Researcher: A tryptophan on one of the target's helices stands out at this site, with both helices of the starting minibinder resting against it. The target is a putative bacterial toxin-antitoxin system toxin of the PIN family.

Target: MRMSVFDCNVFVQAVAFPGAAYHCLAHVLQGPDRLLTSKYVLDEARYVLSMPWLQAKLPGITPKRVEAFFHHLHRAAIYVERVPKVFEFPPDPDDAPYIDLAIHSAAFALVTRDREILRLSEPNYDLALRLRERHPGLHLAIPERFLELSDIKPGVGEMLQRRRTLKR

Starting binder: QLLKFSELEGMTEEEVEEFLDEIFDFLIENLGYDDDDDDDDDDDDEIHYQFNQFLKLLKRYFRR

Here is the predicted structure of the unmutated complex.
């Protein structure tokens, strides 16, 4: 079954805004696709979503919605313990744990808007070649591309509309 | 680069908060966060990338 990793900023956008990231999150929480998490992934999400500065500035991120977000993750996501460090990521070492989780769990995709991570799809980039040695089938995708890989079209997906779940 | 943590050195806390507010307001205005179907066909990934970089800056600033 398809299992995917989301980076912290995709979680923030999914909670805060109607859009592609929200639809990606809804898809992996409903199944049959699954969301992969780890201690690092959850700690980063908790830190950012609970940040008072950000909650004050983004009305879509409230303590109630953050509680609901983690409740849904607890119920539906796969928690992976003891993710080994297997991939050095010099462009941003703080992003390495997401890549480690994707490799260790044989993830289908790592969903991100980070350009340094997305470069790992390039055919002739040395670091991308090293990733493919470890996990040749990993999709590195922005949320819109992940929806395409899931056969979800945001403009026509009215059943995926958020009007009851996040807008309220 | 405008969104590097080192750009905050020498600023008072008040100056940093004003800077963060200004950047945030610019990014939000350009992201198009309405619930309507999106008709920004020529939207560029740059704003989404810059928001990503801004969140990284926030994490470092408040984690200090």

Modeller: That is target W53. Every structure and binding outcome here is computed; nothing is measured.

Researcher: The first trial changes the binder by L20Y+D35Q+K59V+R63S. What happens?

Modeller: It is predicted to bind far worse, with no reliable pose. Binder K59 and R63 both form salt bridges with target E44, which valine and serine cannot do, though simultaneous changes share any blame.

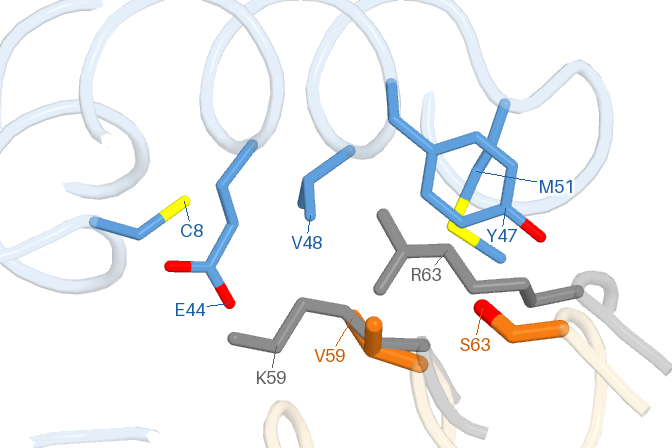
K59V and R63S near target E44 and Y47, with old side chains gray, new ones orange and target residues blue. The close-ups each come from a single predicted structure, whose polar contacts are dashed; the text goes by what most predictions agree on, which may be fewer bonds.

Researcher: What about E17R+L20E+E46R+L58N?

Modeller: The modelled interaction gets much weaker, and placement becomes uncertain. Binder L20 and L58 lie against target W53, so polar replacements probably cover its ring poorly. E46R also reverses a charge paired with target R115.

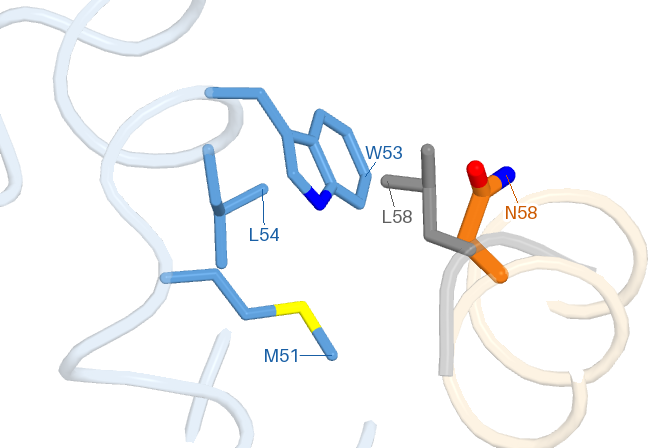
L58N beside target M51 and W53.

Researcher: And D21S+H48N+N52D+K59R?

Modeller: This is predicted to bind better and becomes the baseline. Binder R59 keeps lysine's bridge to target E44, adds hydrogen bonds to N9 and Y47, and touches C8. Arginine's broad, donor-rich tip may explain the gain, but it isn't tested alone. Binder S21 hydrogen-bonds to target K57 in place of a salt bridge, and N48 still touches target R113. Binder D52 keeps its bonds to target N9, despite nearby acidic D7 and D114.

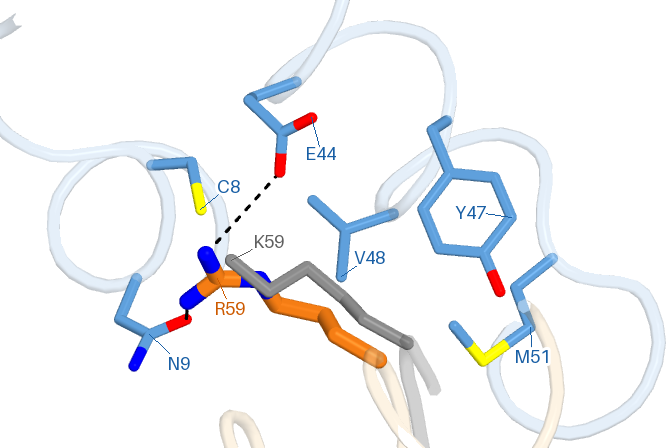
K59R among target C8, N9, E44 and Y47.

Researcher: On that baseline, E17M+L20D+Y49F+F51L?

Modeller: It underperforms badly in silico, without a dependable pose. Methionine cannot keep binder E17's hydrogen bond to target W53, and L20D puts a charge where leucine meets that ring.

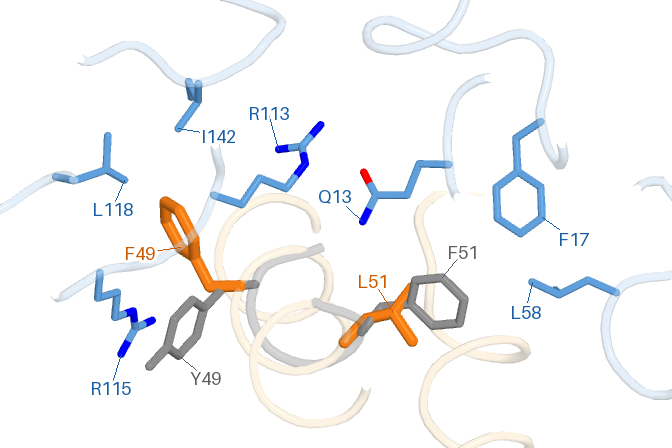
Y49F and F51L near target Q13, F17 and R115.

Researcher: How does F24M+N48K+L55V+K56I fare?

Modeller: It is expected to reduce affinity sharply. Binder I56 loses lysine's bridges to target D92, D95 and D114. The shorter V55 no longer reaches target V12 or L54, and M24 loses target L58. Binder K48 gains a bridge to target E144 but sits near positive R113 and R163.

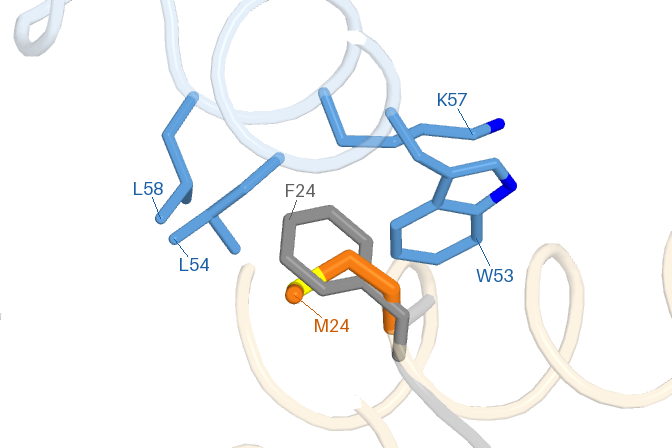
F24M beside target W53, K57 and L58.

Researcher: Next is Y33A+D41L+F51L+K56L.

Modeller: That is predicted to bind worse, and the pose moves. Binder A33 loses target F17, while L51 still touches target Q13 and F17. Position 56 again gives up three salt bridges, suggesting that the acidic cluster needs a positive partner.

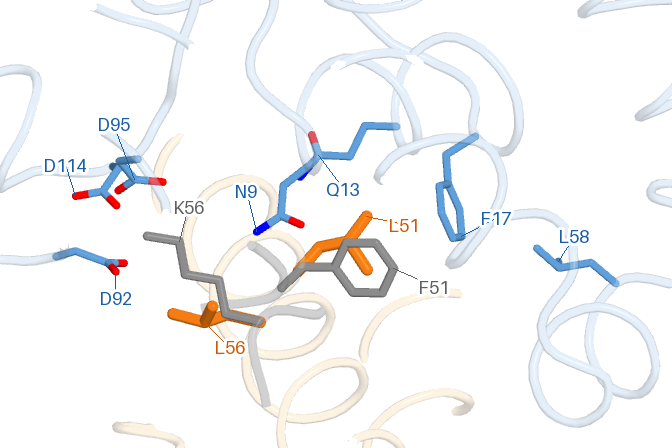
K56L and F51L with target D92, D95, D114 and F17.

Researcher: What does I28G+D42N+L55F+F62I do?

Modeller: The modelled interaction weakens greatly, leaving no trustworthy arrangement. Glycine removes the side chain touching target F17 and may loosen the first helix. Phenylalanine may crowd the space binder L55 fills among target N9, V12 and L54.

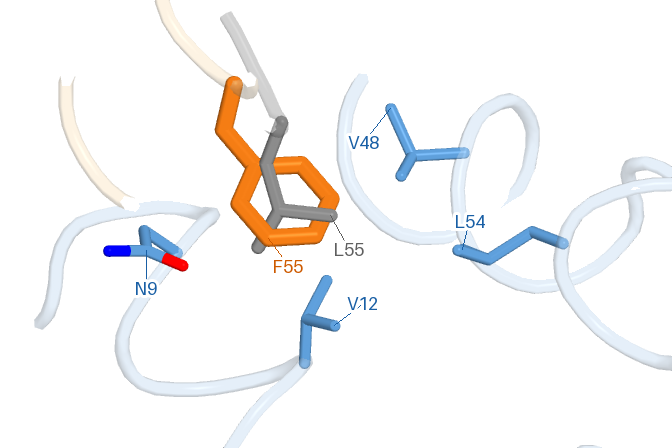
L55F near target N9, V12 and L54.

Researcher: And Y33A+D39A+D42F+R59E?

Modeller: It underperforms in silico. Binder E59 still lies against target Y47 and V48, but faces E44 with a like charge and loses arginine's hydrogen bonds. That plausibly hurts, although binder A33 also loses target F17, and binder K56 its bridge to target D92.

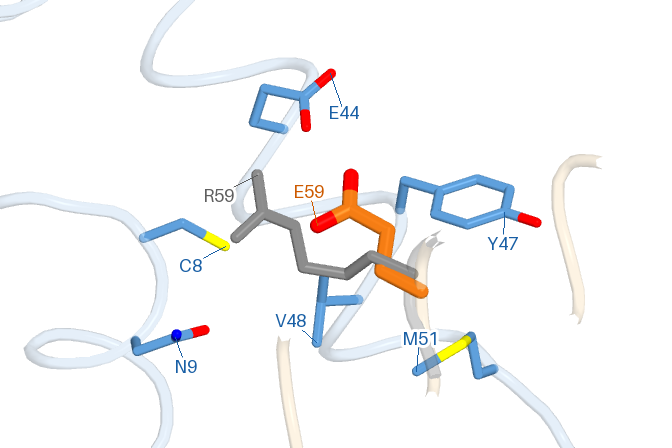
R59E beside target E44, Y47 and V48.

Researcher: Then E17V+L31F+F51M+F54V?

Modeller: Predicted binding is far worse, and no pose is convincing. The changes alter binder contacts with two target rings: positions 31 and 51 with F17, and 17 and 54 with W53. Hydrophobicity without the matching shape may be insufficient.

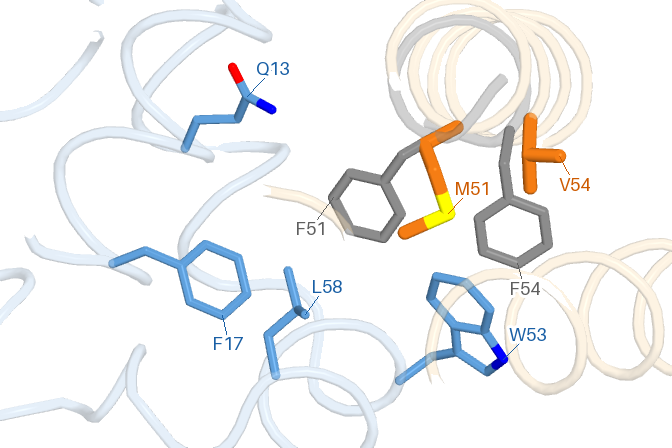
F51M and F54V near target F17 and W53.

Researcher: What of D38Y+D39F+F54I+L55Y?

Modeller: Expected affinity falls steeply, with the binder's position unresolved. Binder F54's ring against target W53 is removed, and tyrosine may be too bulky at 55. The two loop aspartates have little target contact to lose.

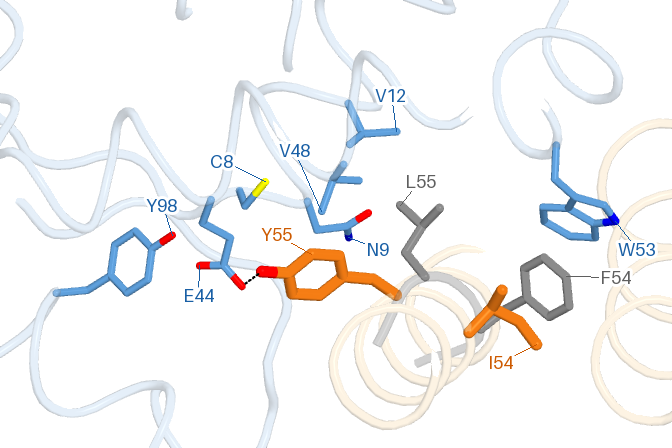
L55Y and F54I near target V12 and W53.

Researcher: How about F24Y+D41E+L55F+K56R?

Modeller: It is predicted to bind much worse and finds no clear pose. Arginine preserves the charge facing the target's aspartates, so charge loss isn't the explanation. A ring at binder 55 is again a suspect.

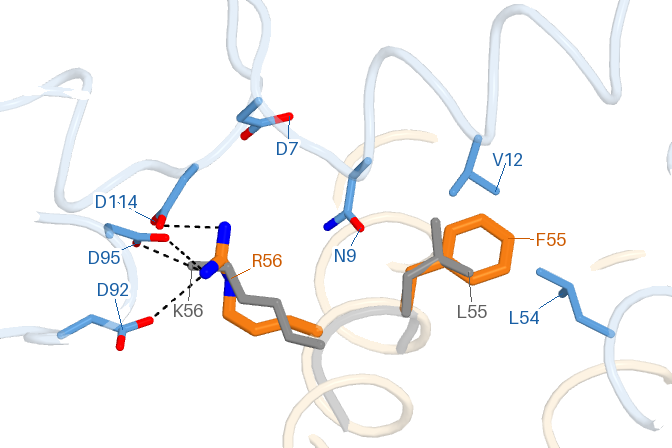
K56R and L55F near target D92, D95, D114 and V12.

Researcher: And L31E+D42Q+F51A+F62I?

Modeller: This underperforms severely in silico, with no credible placement. Binder L31 and F51 both cover target F17, a job poorly suited to glutamate or tiny alanine. F62I removes a ring lying against target M51 and W53.

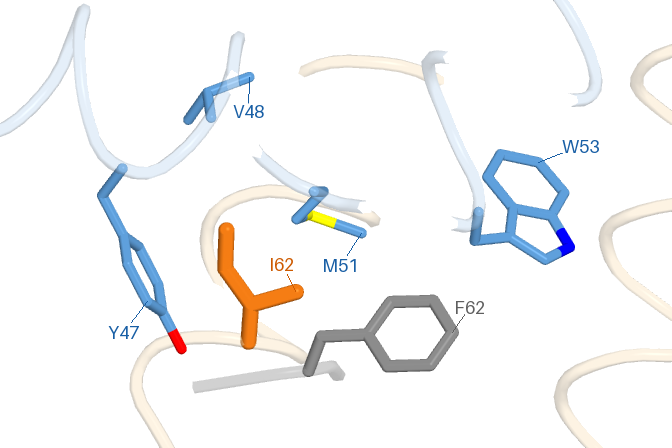
F62I near target Y47, M51 and W53.

Researcher: What comes of E17D+F24L+D52H+F54H?

Modeller: The modelled interaction becomes far weaker, and the pose is uncertain. Binder 17, 24 and 54 all contact target W53, while D52 hydrogen-bonds to target N9. These contacts don't reveal which change matters.

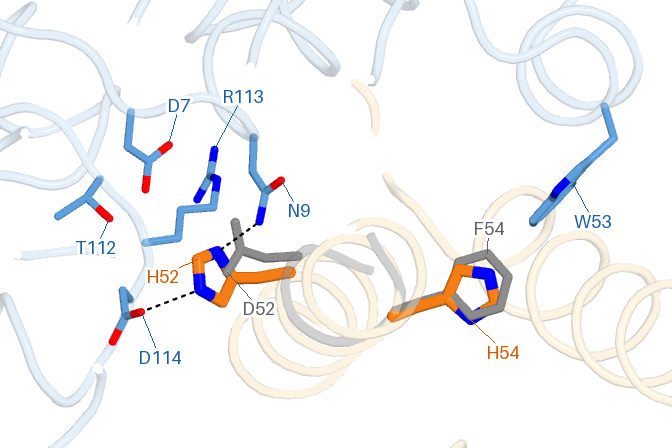
D52H and F54H near target N9, R113 and W53.

Researcher: Now E17A+D42Y+Y49R+R63P?

Modeller: It is expected to reduce affinity greatly, and no pose is reliable. Y49R puts a positive charge where tyrosine meets target R115. Proline cannot keep binder R63's bridge to target E44 and may disrupt the helix end.

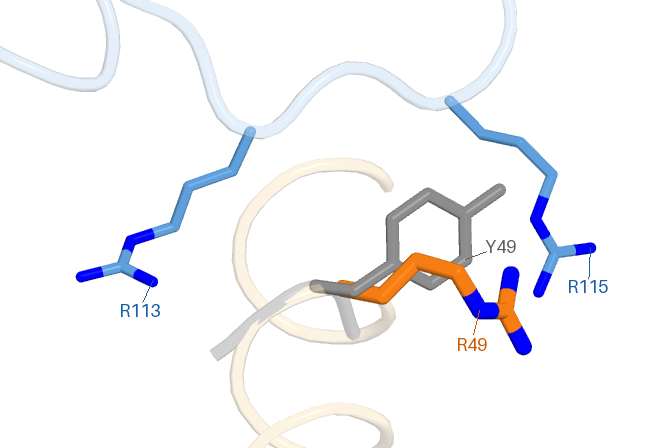
Y49R beside target R113 and R115.

Researcher: And E7Q+E17D+F24L+R64Q?

Modeller: It outperforms the baseline in silico and replaces it. Binder D17 keeps the hydrogen bond to target W53 and adds a salt bridge with K57. Binder L24 still touches both, while binder I28 moves from target F17 to target L58, which position 24 no longer reaches. Neither glutamine makes steady contact. The new bridge may help. E17D and F24L also appeared with D52H+F54H, which now points to those histidines as the likelier problem.

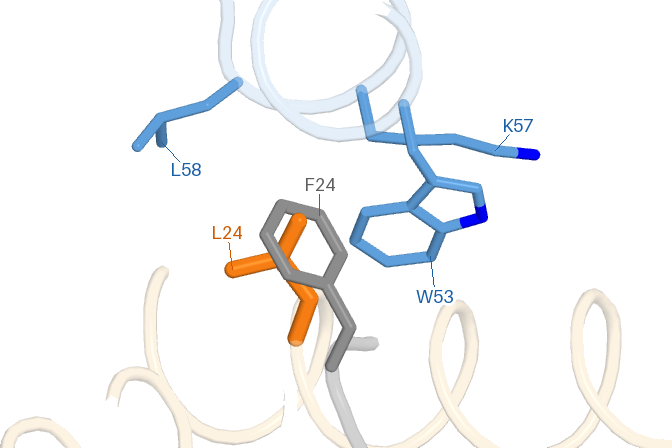
F24L beside target W53, K57 and L58.

Researcher: From there, L20Q+N48H+K56Y+F62W?

Modeller: It is predicted to bind far worse, without a settled pose. Tyrosine cannot supply binder K56's charge to the target's aspartates, and two contacts with target W53 change, one turning polar and the other bulkier.

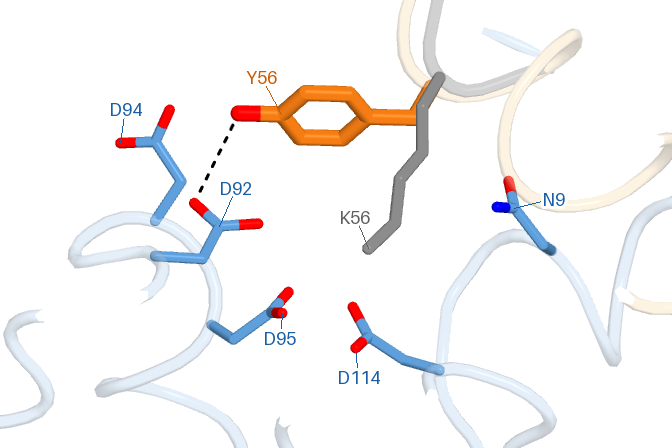
K56Y near target D92, D95 and D114.

Researcher: What about S21F+E46Q+Y49D+R63N?

Modeller: The modelled interaction gets much weaker, and placement is doubtful. The new side chains cannot keep binder S21's hydrogen bond to target K57, or the bridges from binder E46 and R63 to target R115 and E44.

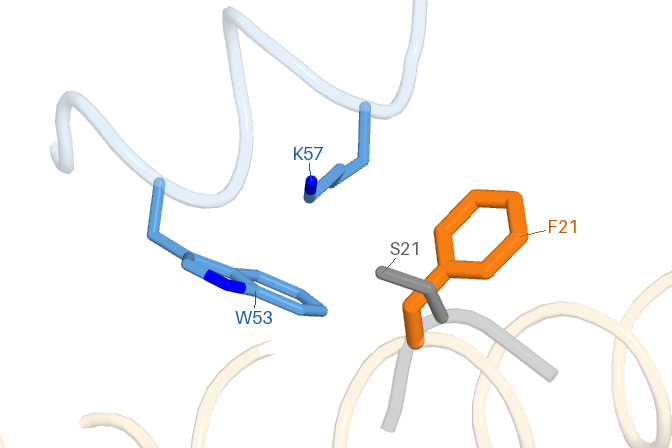
S21F near target W53 and K57.

Researcher: And L31W+F51L+L55M+R59E?

Modeller: It underperforms heavily in silico, in a shifted pose. Binder W31 and L51 both lose target F17, although binder I28 regains it, and M55 loses target V12. Binder E59 again faces target E44, probably with repulsion.

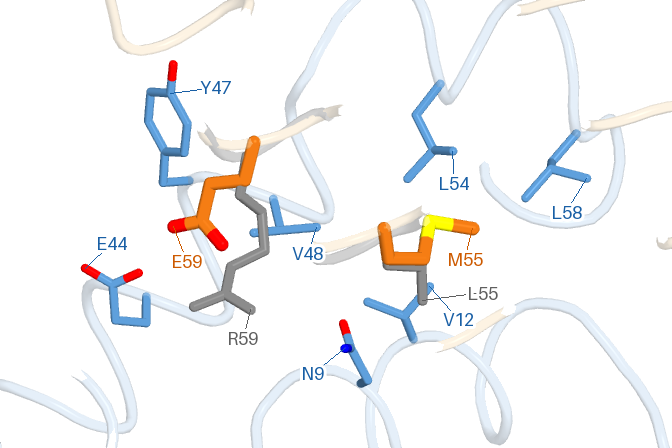
R59E and L55M near target E44, V12 and L54.

Researcher: Which design is best overall?

Modeller: The one carrying D21S+H48N+N52D+K59R and E7Q+E17D+F24L+R64Q. It is predicted to bind better than the start, with a confidently modelled interface.

Final binder: QLLKFSQLEGMTEEEVDEFLSEILDFLIENLGYDDDDDDDDDDDDEINYQFDQFLKLLRRYFRQ

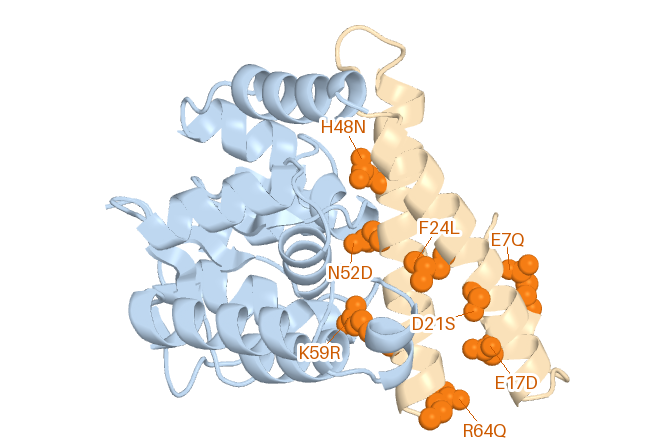
The final complex, with the target pale blue, the binder pale orange and side chains that differ from the start as orange spheres.

Researcher: So what does this target want from a binder?

Modeller: The predictions favor hydrophobic cover flanked by matched charges, though grouped changes leave individual preferences tentative. Binder L20, L24, F54, L58 and F62 surround target W53, binder L31 and F51 cover target F17, and leucine at 55 fits against target V12 and L54.

For polar contacts, they favor binder K56 at target D92, D95 and D114, and binder R59 and R63 at target E44 and Y47. Binder D17 and S21 meet target K57, E46 and Y49 meet target R115, and N48 and D52 hydrogen-bond to target Q13 and N9, respectively.

They argue against polar residues at binder 20, aromatic rings at 55, an uncharged 56, an acidic 59, and smaller side chains at 51 or 54.